User: What surface does this 65-residue minibinder cover on its target, a bacterial DUF1353 domain-containing protein?

Target: MGNGIFSGNPKTEWLSDKGSDRDMRVLDAFWYIDPAGRRWDAPAGTIINGASIPRTLWSSVGSPYTGDYRRAALVHDAAMGKEGIRRADADTMFYYACLAGGCSLLQAKMLYAGVRVGAWASNTQVLSMDPAAQLPDGYRLPGQQSPRELEVRARYTVIANQLMATSDNFADIERVVNKNLGTPPGP

Starting binder: SQEREDENEYKFLRIMYLIFKKEYFEAKNNPDSGLTKEQVEALYKAYIFFKKEYKKHIKYLKAKQ

A model of the two together, with the target as the first chain:
Amino acid sequence: MGNGIFSGNPKTEWLSDKGSDRDMRVLDAFWYIDPAGRRWDAPAGTIINGASIPRTLWSSVGSPYTGDYRRAALVHDAAMGKEGIRRADADTMFYYACLAGGCSLLQAKMLYAGVRVGAWASNTQVLSMDPAAQLPDGYRLPGQQSPRELEVRARYTVIANQLMATSDNFADIERVVNKNLGTPPGP
Amino acid sequence: SQEREDENEYKFLRIMYLIFKKEYFEAKNNPDSGLTKEQVEALYKAYIFFKKEYKKHIKYLKAKQ
């Protein structure tokens, strides 16, 4: 089985009217077919913002707008905006989409950890009243990290360390991540 | 292509090596970092792992020349 197939190269435009240069609109329909044959669509008009991986991890894994995982990030962001999509399925798709985009197995494992930590961080947002989680990135002093950011990075680092010794079998990878973060909630 | 994949791997390994090195030594040298002993150990292990992978990849690239 291959790692799936993208429809091609995406066409997007930046959106300045959202108050951030990070938001982009998909101009032409874009899709990924995963190894199980499931189609993951990013229709024209879809807004993507790179929220799949917490920004504090972008220095470790790279920005979702550059690099070989850009197309994987696009379809994952699109999936996050749809009702009826299980987060666990989207995160599994992201792993394979990273490989299809040209990431190494090691890089794909590190990126998968990123989206799983992102899911974990989102699920705890209601219980967290961390003011720094609501601030734009430019409001922090150089080198300063909020307690929330430290926890996100610490959890990511522990997972990354364990994934370094984990096989390329996705079931083993997922098991390591679930051990550290818990099993993703069902629909 | 193989050449593109080799360059992507080089960039990825170099960044991971340098970042975990920086974070480990910052944590090691700062008792007020807020990290547990286990977390500092995980940084060290990541630093050493990516140092080895980076050096291995450099050797591989040199062998292709």
């Amino acid at each position: 089985m291959g790692n799936g197939i993208f429809s091609g190269n995406p066409k997007t435009e930046w959106l300045s009217d959202k108050g951030s240069d990070r938001d982009m609109r998909v101009l032409d329909a874009f899709w990924y077919i995963d190894p199980a044959g499931r189609r993951w669509d990013a229709p024209a008009g879809t807004i993507i913002n790179g929220a799949s991986i917490p920004r504090t991890l972008w220095s470790s894994v790279g920005s979702p707008y550059t690099g070989d995982y850009r197309r994987a990030a696009l379809v994952h962001d699109a999936a996050m905006g749809k009702e009826g999509i299980r987060r666990a399925d989207a995160d599994t798709m992201f792993y394979y989409a990273c490989l299809a985009g040209g990431c190494s197995l090691l890089q794909a494992k590190m990126l998968y950890a990123g989206v799983r930590v992102g899911a974990w961080a989102s699920n705890t947002q209601v219980l967290s009243m961390d003011p720094a989680a609501q601030l734009p990135d430019g409001y922090r002093l150089p080198g300063q990290q909020s307690p929330r950011e430290l926890e996100v990075r610490a959890r990511y680092t522990v997972i990354a360390n364990q994934l370094m010794a984990t096989s390329d079998n996705f079931a083993d990878i997922e098991r390591v991540v679930n051990k550290n973060l818990g099993t993703p909630p069902g629909p | 292509s193989q050449e593109r994949e080799d360059e992507n791997e080089y960039k990825f390994l170099r960044i991971m090596y340098l970042i975990f090195k920086k974070e480990y030594f910052e944590a090691k040298n700062n008792p007020d970092s807020g990290l547990t002993k286990e977390q500092v150990e995980a940084l060290y292990k990541a630093y050493i792992f990516f140092k080895k992978e980076y050096k291995k990849h450099i050797k591989y690239l040199k062998a292709k020349q």

Model: The surface in question spans the target's helical stretches around S60, L106 to M110 and L150 to M164, along with neighbouring loops. The starting binder, our initial working design, has no reliable placement on it. All structures and outcomes here are computed predictions, plausible but untested by experiment.

User: Would the A27Y variant be expected to bind less well than the starting design?

Model: No, far better binding is predicted. With alanine at this position in its first helix, the binder has no settled position; with tyrosine, it docks with Y27 against the target's L150. The larger ring probably supplies a hydrophobic contact beyond alanine's reach. A27Y enters the working design.

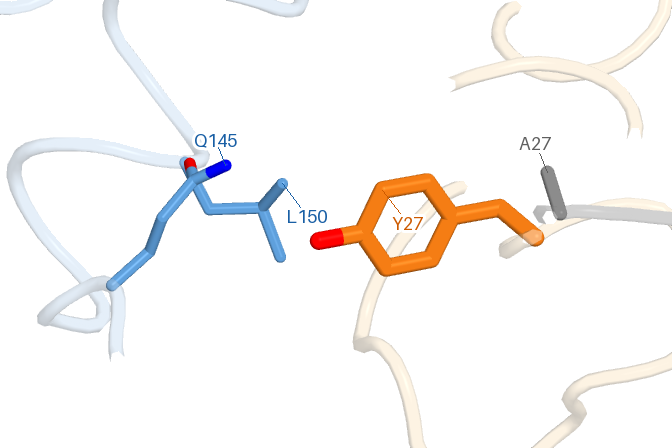
A27Y beside target residues Q145 and L150, with the old side chain gray, the new one orange and the target's residues blue. In every panel, a dashed line is a polar contact in that particular model; only those that persist from model to model count as bonds in the text.

User: Relative to the working design, would F20Y be expected to raise or lower binding?

Model: Neither; predicted binding stays about level. Either ring on the first helix rests against the target's T157, and tyrosine adds a hydrogen bond to it. The binder's backbone at A42 and A46 gains hydrogen bonds to target N161, while its I19 and K45 lose contact with target S60 and N161, respectively. These changes may cancel out. F20 stays.

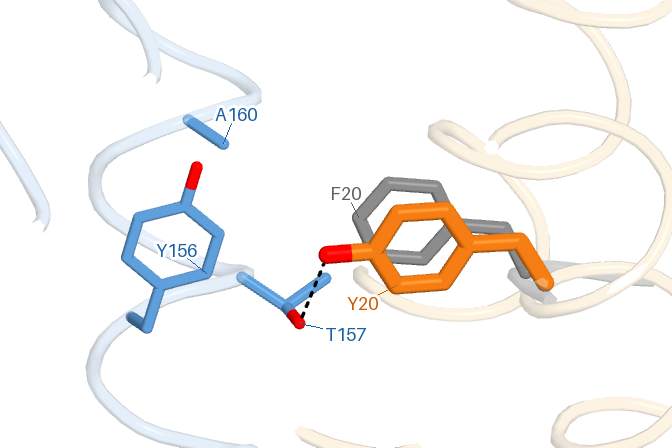
F20Y with target residues Y156, T157 and A160.

User: Say whether S33Y raises binding.

Model: It doesn't; predicted binding falls sharply. S33, in the loop between the binder's helices, only grazes the target's L150, and with tyrosine the binder cannot be placed reliably. So faint a contact doesn't explain the loss, though the loop may need a small residue. Serine stays.

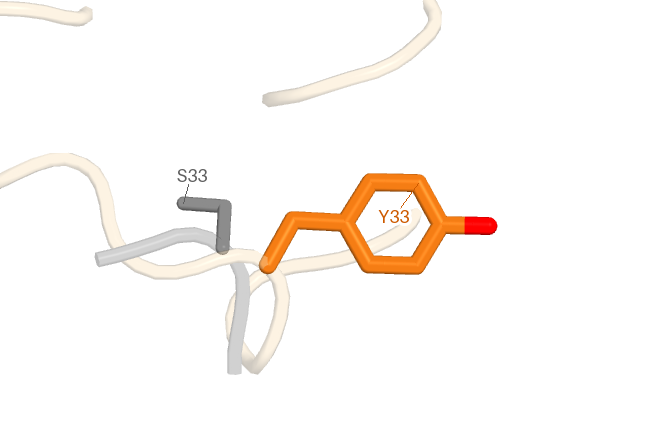
S33Y, overlaid on the earlier design's pose.

User: Does F49I weaken the interaction between binder and target?

Model: Yes, the modelled interaction is far weaker. F49, on the binder's second helix, lies against the target's L106 and M164, whereas the isoleucine design finds no convincing fit. Isoleucine is also hydrophobic, but its shorter, branched shape may fail to span those residues. F49 is kept.

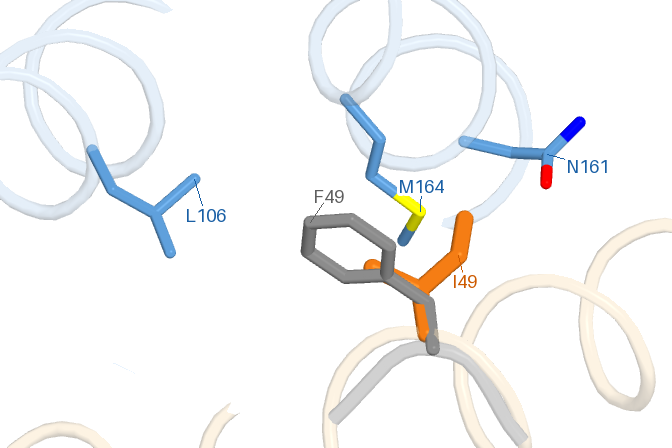
F49I, overlaid on the earlier pose, with target residues L106, N161 and M164.

User: Say what F50A does to the interaction.

Model: It is predicted to loosen it greatly. F50, also on the second helix, nestles against the target's L106, M110 and M164. Alanine leaves no dependable docking, probably because a methyl group covers so little of that greasy patch. The mutation is dropped.

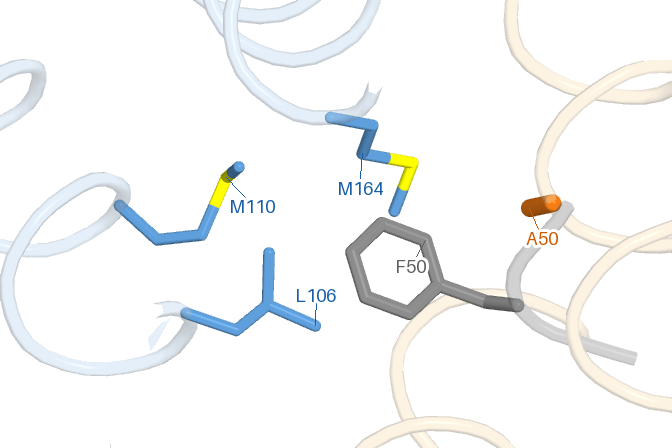
F50A with target residues L106, M110 and M164.

User: Does A42K weaken or strengthen the binder's grip?

Model: It greatly weakens the predicted grip. A42, on the second helix, fits against the target's T157 and V158, and with lysine the binder's position becomes uncertain. A long, charged side chain probably crowds this close approach. A42 stays.

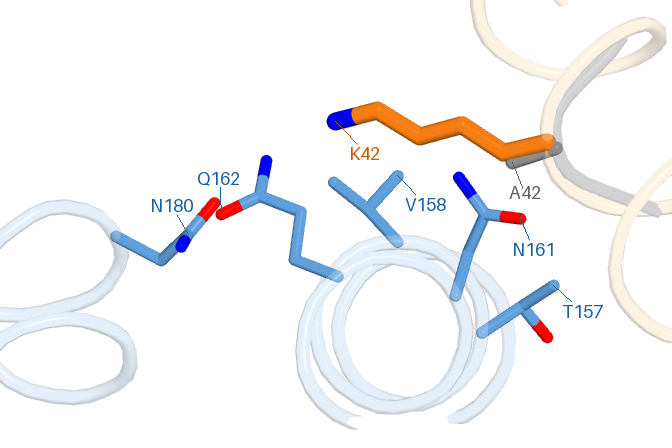
A42K, overlaid on the earlier pose, with target residues T157, V158, N161, Q162 and N180.

User: Would the F20Q variant be expected to bind less well than the working design?

Model: Yes, much weaker binding is predicted. Phenylalanine meets the target's T157, while glutamine yields no trustworthy complex. Since tyrosine is tolerated, the position seems to accept a polar group provided the ring remains. F20 is retained.

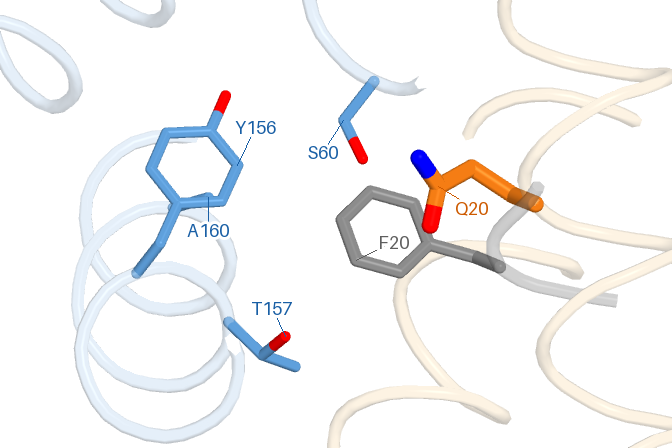
F20Q with target residues S60, Y156, T157 and A160.

User: Would I15V be expected to raise or lower binding?

Model: Neither; binding is expected to be about the same. On the first helix, isoleucine and valine both touch the target's S60, so isoleucine's extra carbon appears to add little. The working design is unchanged.

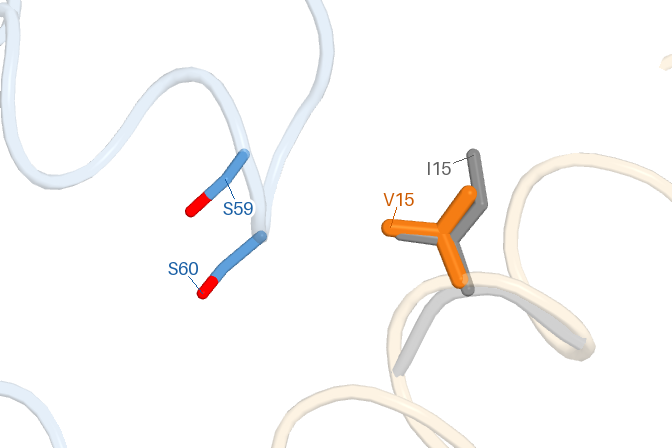
I15V with target residues S59 and S60.

User: Say whether E9N raises binding.

Model: It doesn't; it lowers predicted binding. E9, early in the first helix, hydrogen-bonds to the target's S104, which asparagine scarcely reaches. Glutamate's length and charge probably make it the better partner for that hydroxyl. E9 stays.

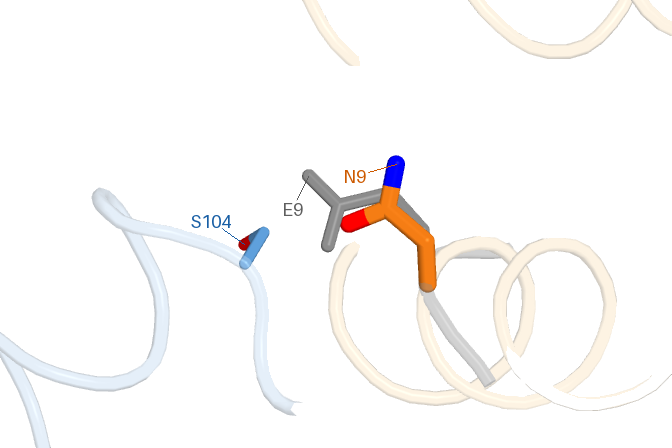
E9N with target residue S104.

User: Does I15N weaken the interaction?

Model: No, the computed interaction becomes far tighter. Isoleucine presses on the target's S60, whereas asparagine only brushes its S59, S60 and G62. Elsewhere, the binder's E5 gains contact with target G102. An amide may suit these polar surroundings better than isoleucine or valine, though the contacts don't explain so large a gain. I15N joins A27Y in the working design.

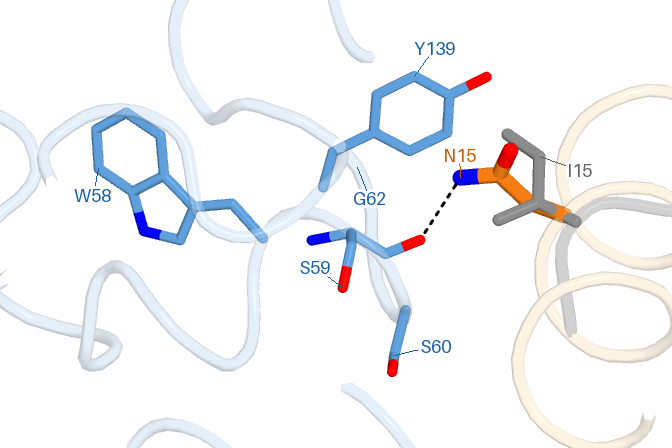
I15N with target residues W58, S59, S60, G62 and Y139.

User: Say what F49Y does to the interaction.

Model: Nothing notable; the predicted interaction holds. Tyrosine covers the target's L106 and M164 as phenylalanine does, suggesting that the shared ring does the work and the hydroxyl adds little. The working design keeps F49.

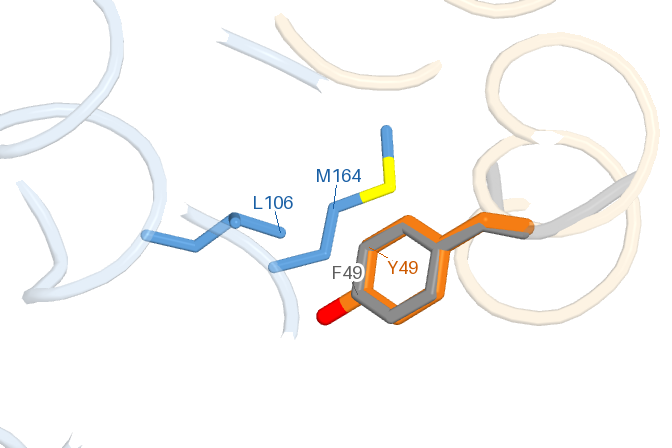
F49Y with target residues L106 and M164.

User: Does F12R weaken or strengthen the grip on the target?

Model: It severely weakens the modelled grip. F12, on the first helix, sits against the target's L106, Q107 and M110, and the arginine design has no clear binding position. Burying a charge on this largely nonpolar patch is probably costly. F12 stays.

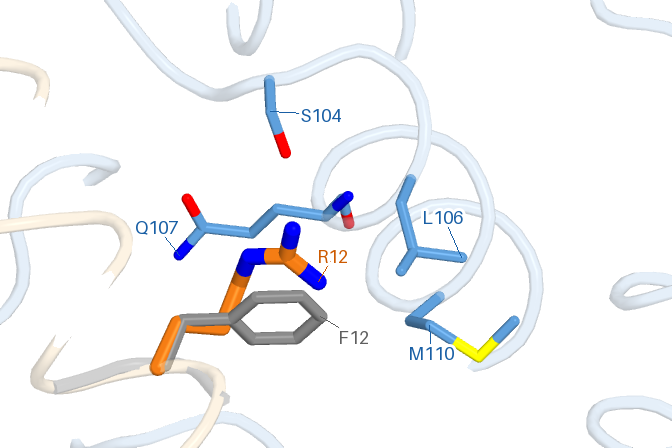
F12R, overlaid on the earlier pose, with target residues S104, L106, Q107 and M110.

User: Would the F12H variant be predicted to bind less well than the working design?

Model: Yes, far weaker binding is expected. No reliable arrangement emerges with histidine. Although aromatic, it is smaller and more polar than phenylalanine, and likely a poor match for the target's L106 and M110. The mutation is set aside.

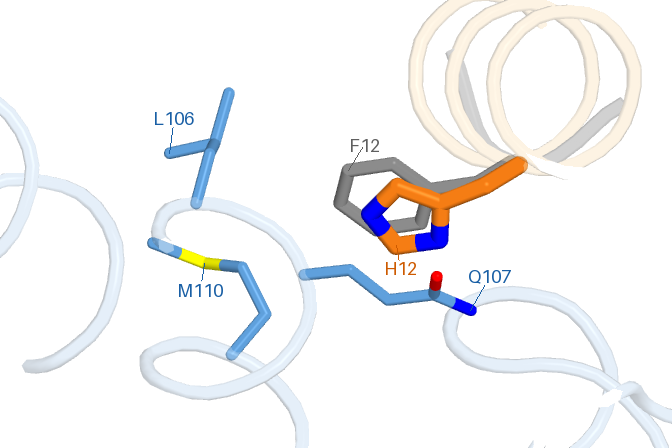
F12H, overlaid on the earlier pose, with target residues L106, Q107 and M110.

User: Would F49L be expected to raise or lower binding?

Model: It is expected to lower it a great deal. Leucine, like isoleucine, leaves the docking unresolved. Phenylalanine and tyrosine both reach the target's L106 and M164, so a broad, flat ring seems to matter more than hydrophobicity alone. F49 remains.

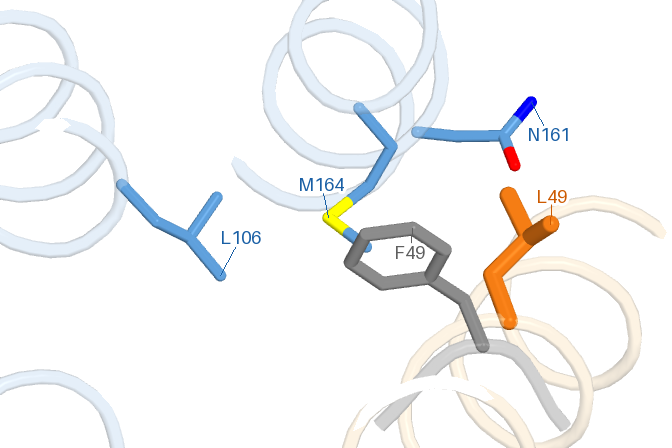
F49L with target residues L106, N161 and M164.

User: Say whether F12N raises binding.

Model: It doesn't; computed binding drops steeply. Phenylalanine's fit against the target's L106, Q107 and M110 gives way to an uncertain placement. Together with arginine and histidine, this suggests the position needs nonpolar bulk. F12 is kept.

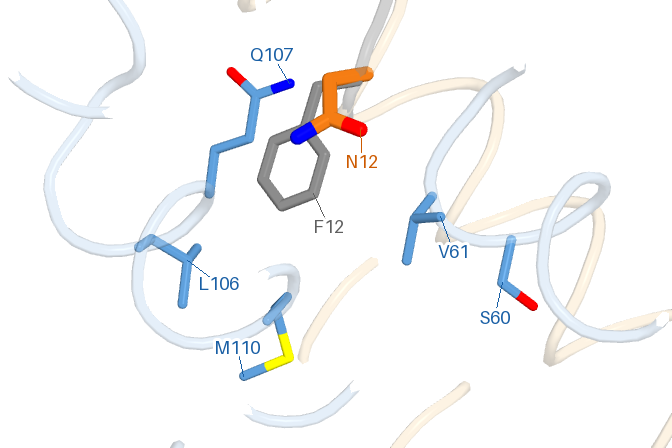
F12N, overlaid on the earlier pose, with target residues S60, V61, L106, Q107 and M110.

User: Does E26Y weaken the interaction?

Model: No, the interaction is predicted to tighten. E26, on the first helix, makes no lasting target contact, but tyrosine lies on P142 and G143 of a target loop. Proline and glycine often make good seats for an aromatic ring. The binder's I19 shifts from target S60 to Y139, and its E23 also touches and hydrogen-bonds to Y139, while its A42 loses contact with target T157 and V158. Fuller engagement of the loop probably outweighs those losses. E26Y is carried forward.

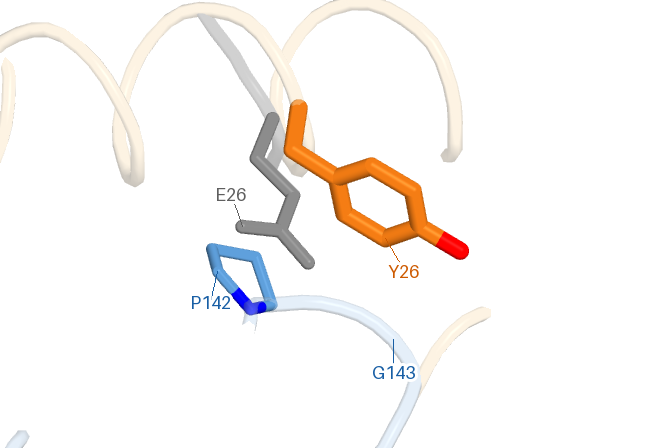
E26Y with target residues P142 and G143.

User: Say what L13D does to the interaction.

Model: It greatly loosens the predicted interaction. Both residues, on the first helix, only skim the target's L106, so the cause may be indirect. The binder's R4 loses its salt bridge to target D68, and its N8 loses hydrogen bonds to target Q107 and the D68 backbone. New hydrogen bonds from binder N15 to the target backbone at S59 and S60, and packing of binder E9 against target S104, apparently don't compensate. Aspartate, a poor helix former, may unsettle this stretch. L13 stays.

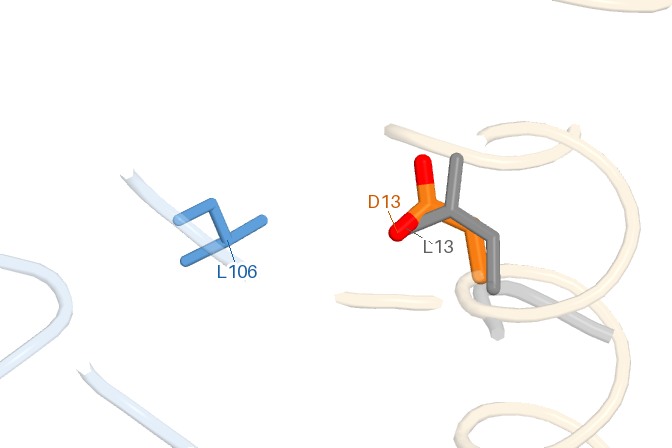
L13D with target residue L106.

User: Does A42G weaken or strengthen the grip?

Model: Neither; the modelled grip is essentially unchanged. In the working design, A42 hydrogen-bonds to the target's N161 through its backbone, and glycine does likewise. Given the lysine result, being small seems to be what counts. A42 is retained.

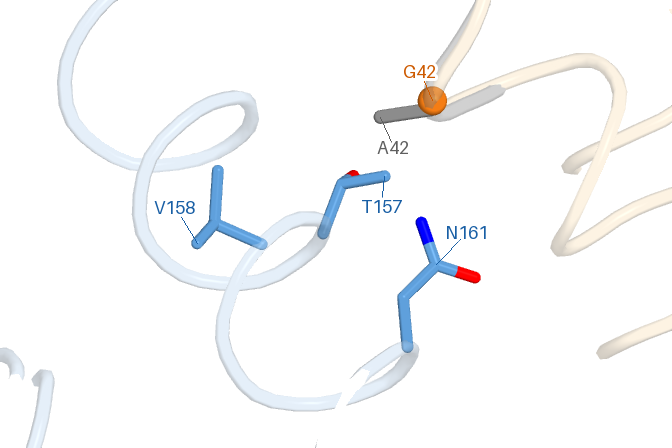
A42G with target residues T157, V158 and N161.

User: Which design comes out best overall?

Model: The one carrying I15N, E26Y and A27Y. It is predicted to bind far better than the start, with a confidently modelled interface.

Its sequence: SQEREDENEYKFLRNMYLIFKKEYFYYKNNPDSGLTKEQVEALYKAYIFFKKEYKKHIKYLKAKQ

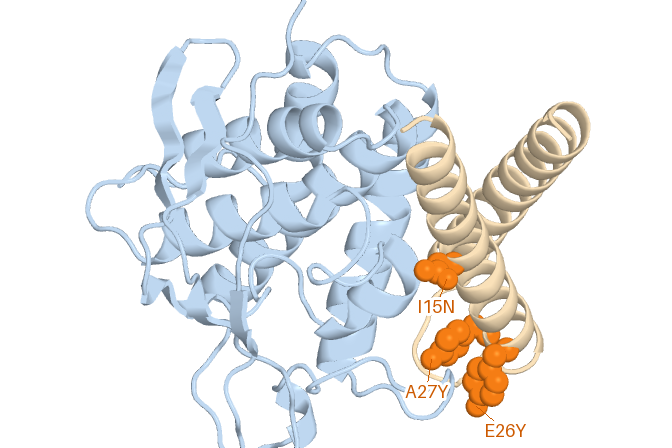
The whole final complex, with the target pale blue, the binder pale orange and the side chains that differ from the start as orange spheres.

User: What does this target want from a binder?

Model: The predictions favor aromatic rings in two regions. The binder's F12, F49 and F50 cover the target's hydrophobic patch of L106, M110 and M164, with tyrosine also acceptable at 49. The binder's Y26 and Y27 engage the target loop at P142 and G143, with Y27 also reaching L150. Between these regions, binder position 20 suits phenylalanine or tyrosine against target T157.

Around the rings, the predictions favor glutamate at binder position 9 to reach target S104, asparagine over isoleucine or valine at 15, and a small residue at 42. Polar links from the binder's R4, N8 and E23 may help too, though no mutation tests them directly.

They disfavor polar or charged replacements for the binder's F12, loss of the ring at 20, 49 or 50, lysine at 42, asparagine at 9, aspartate at 13 and tyrosine at 33. Those last two suggest caution even where a side chain hardly meets the target.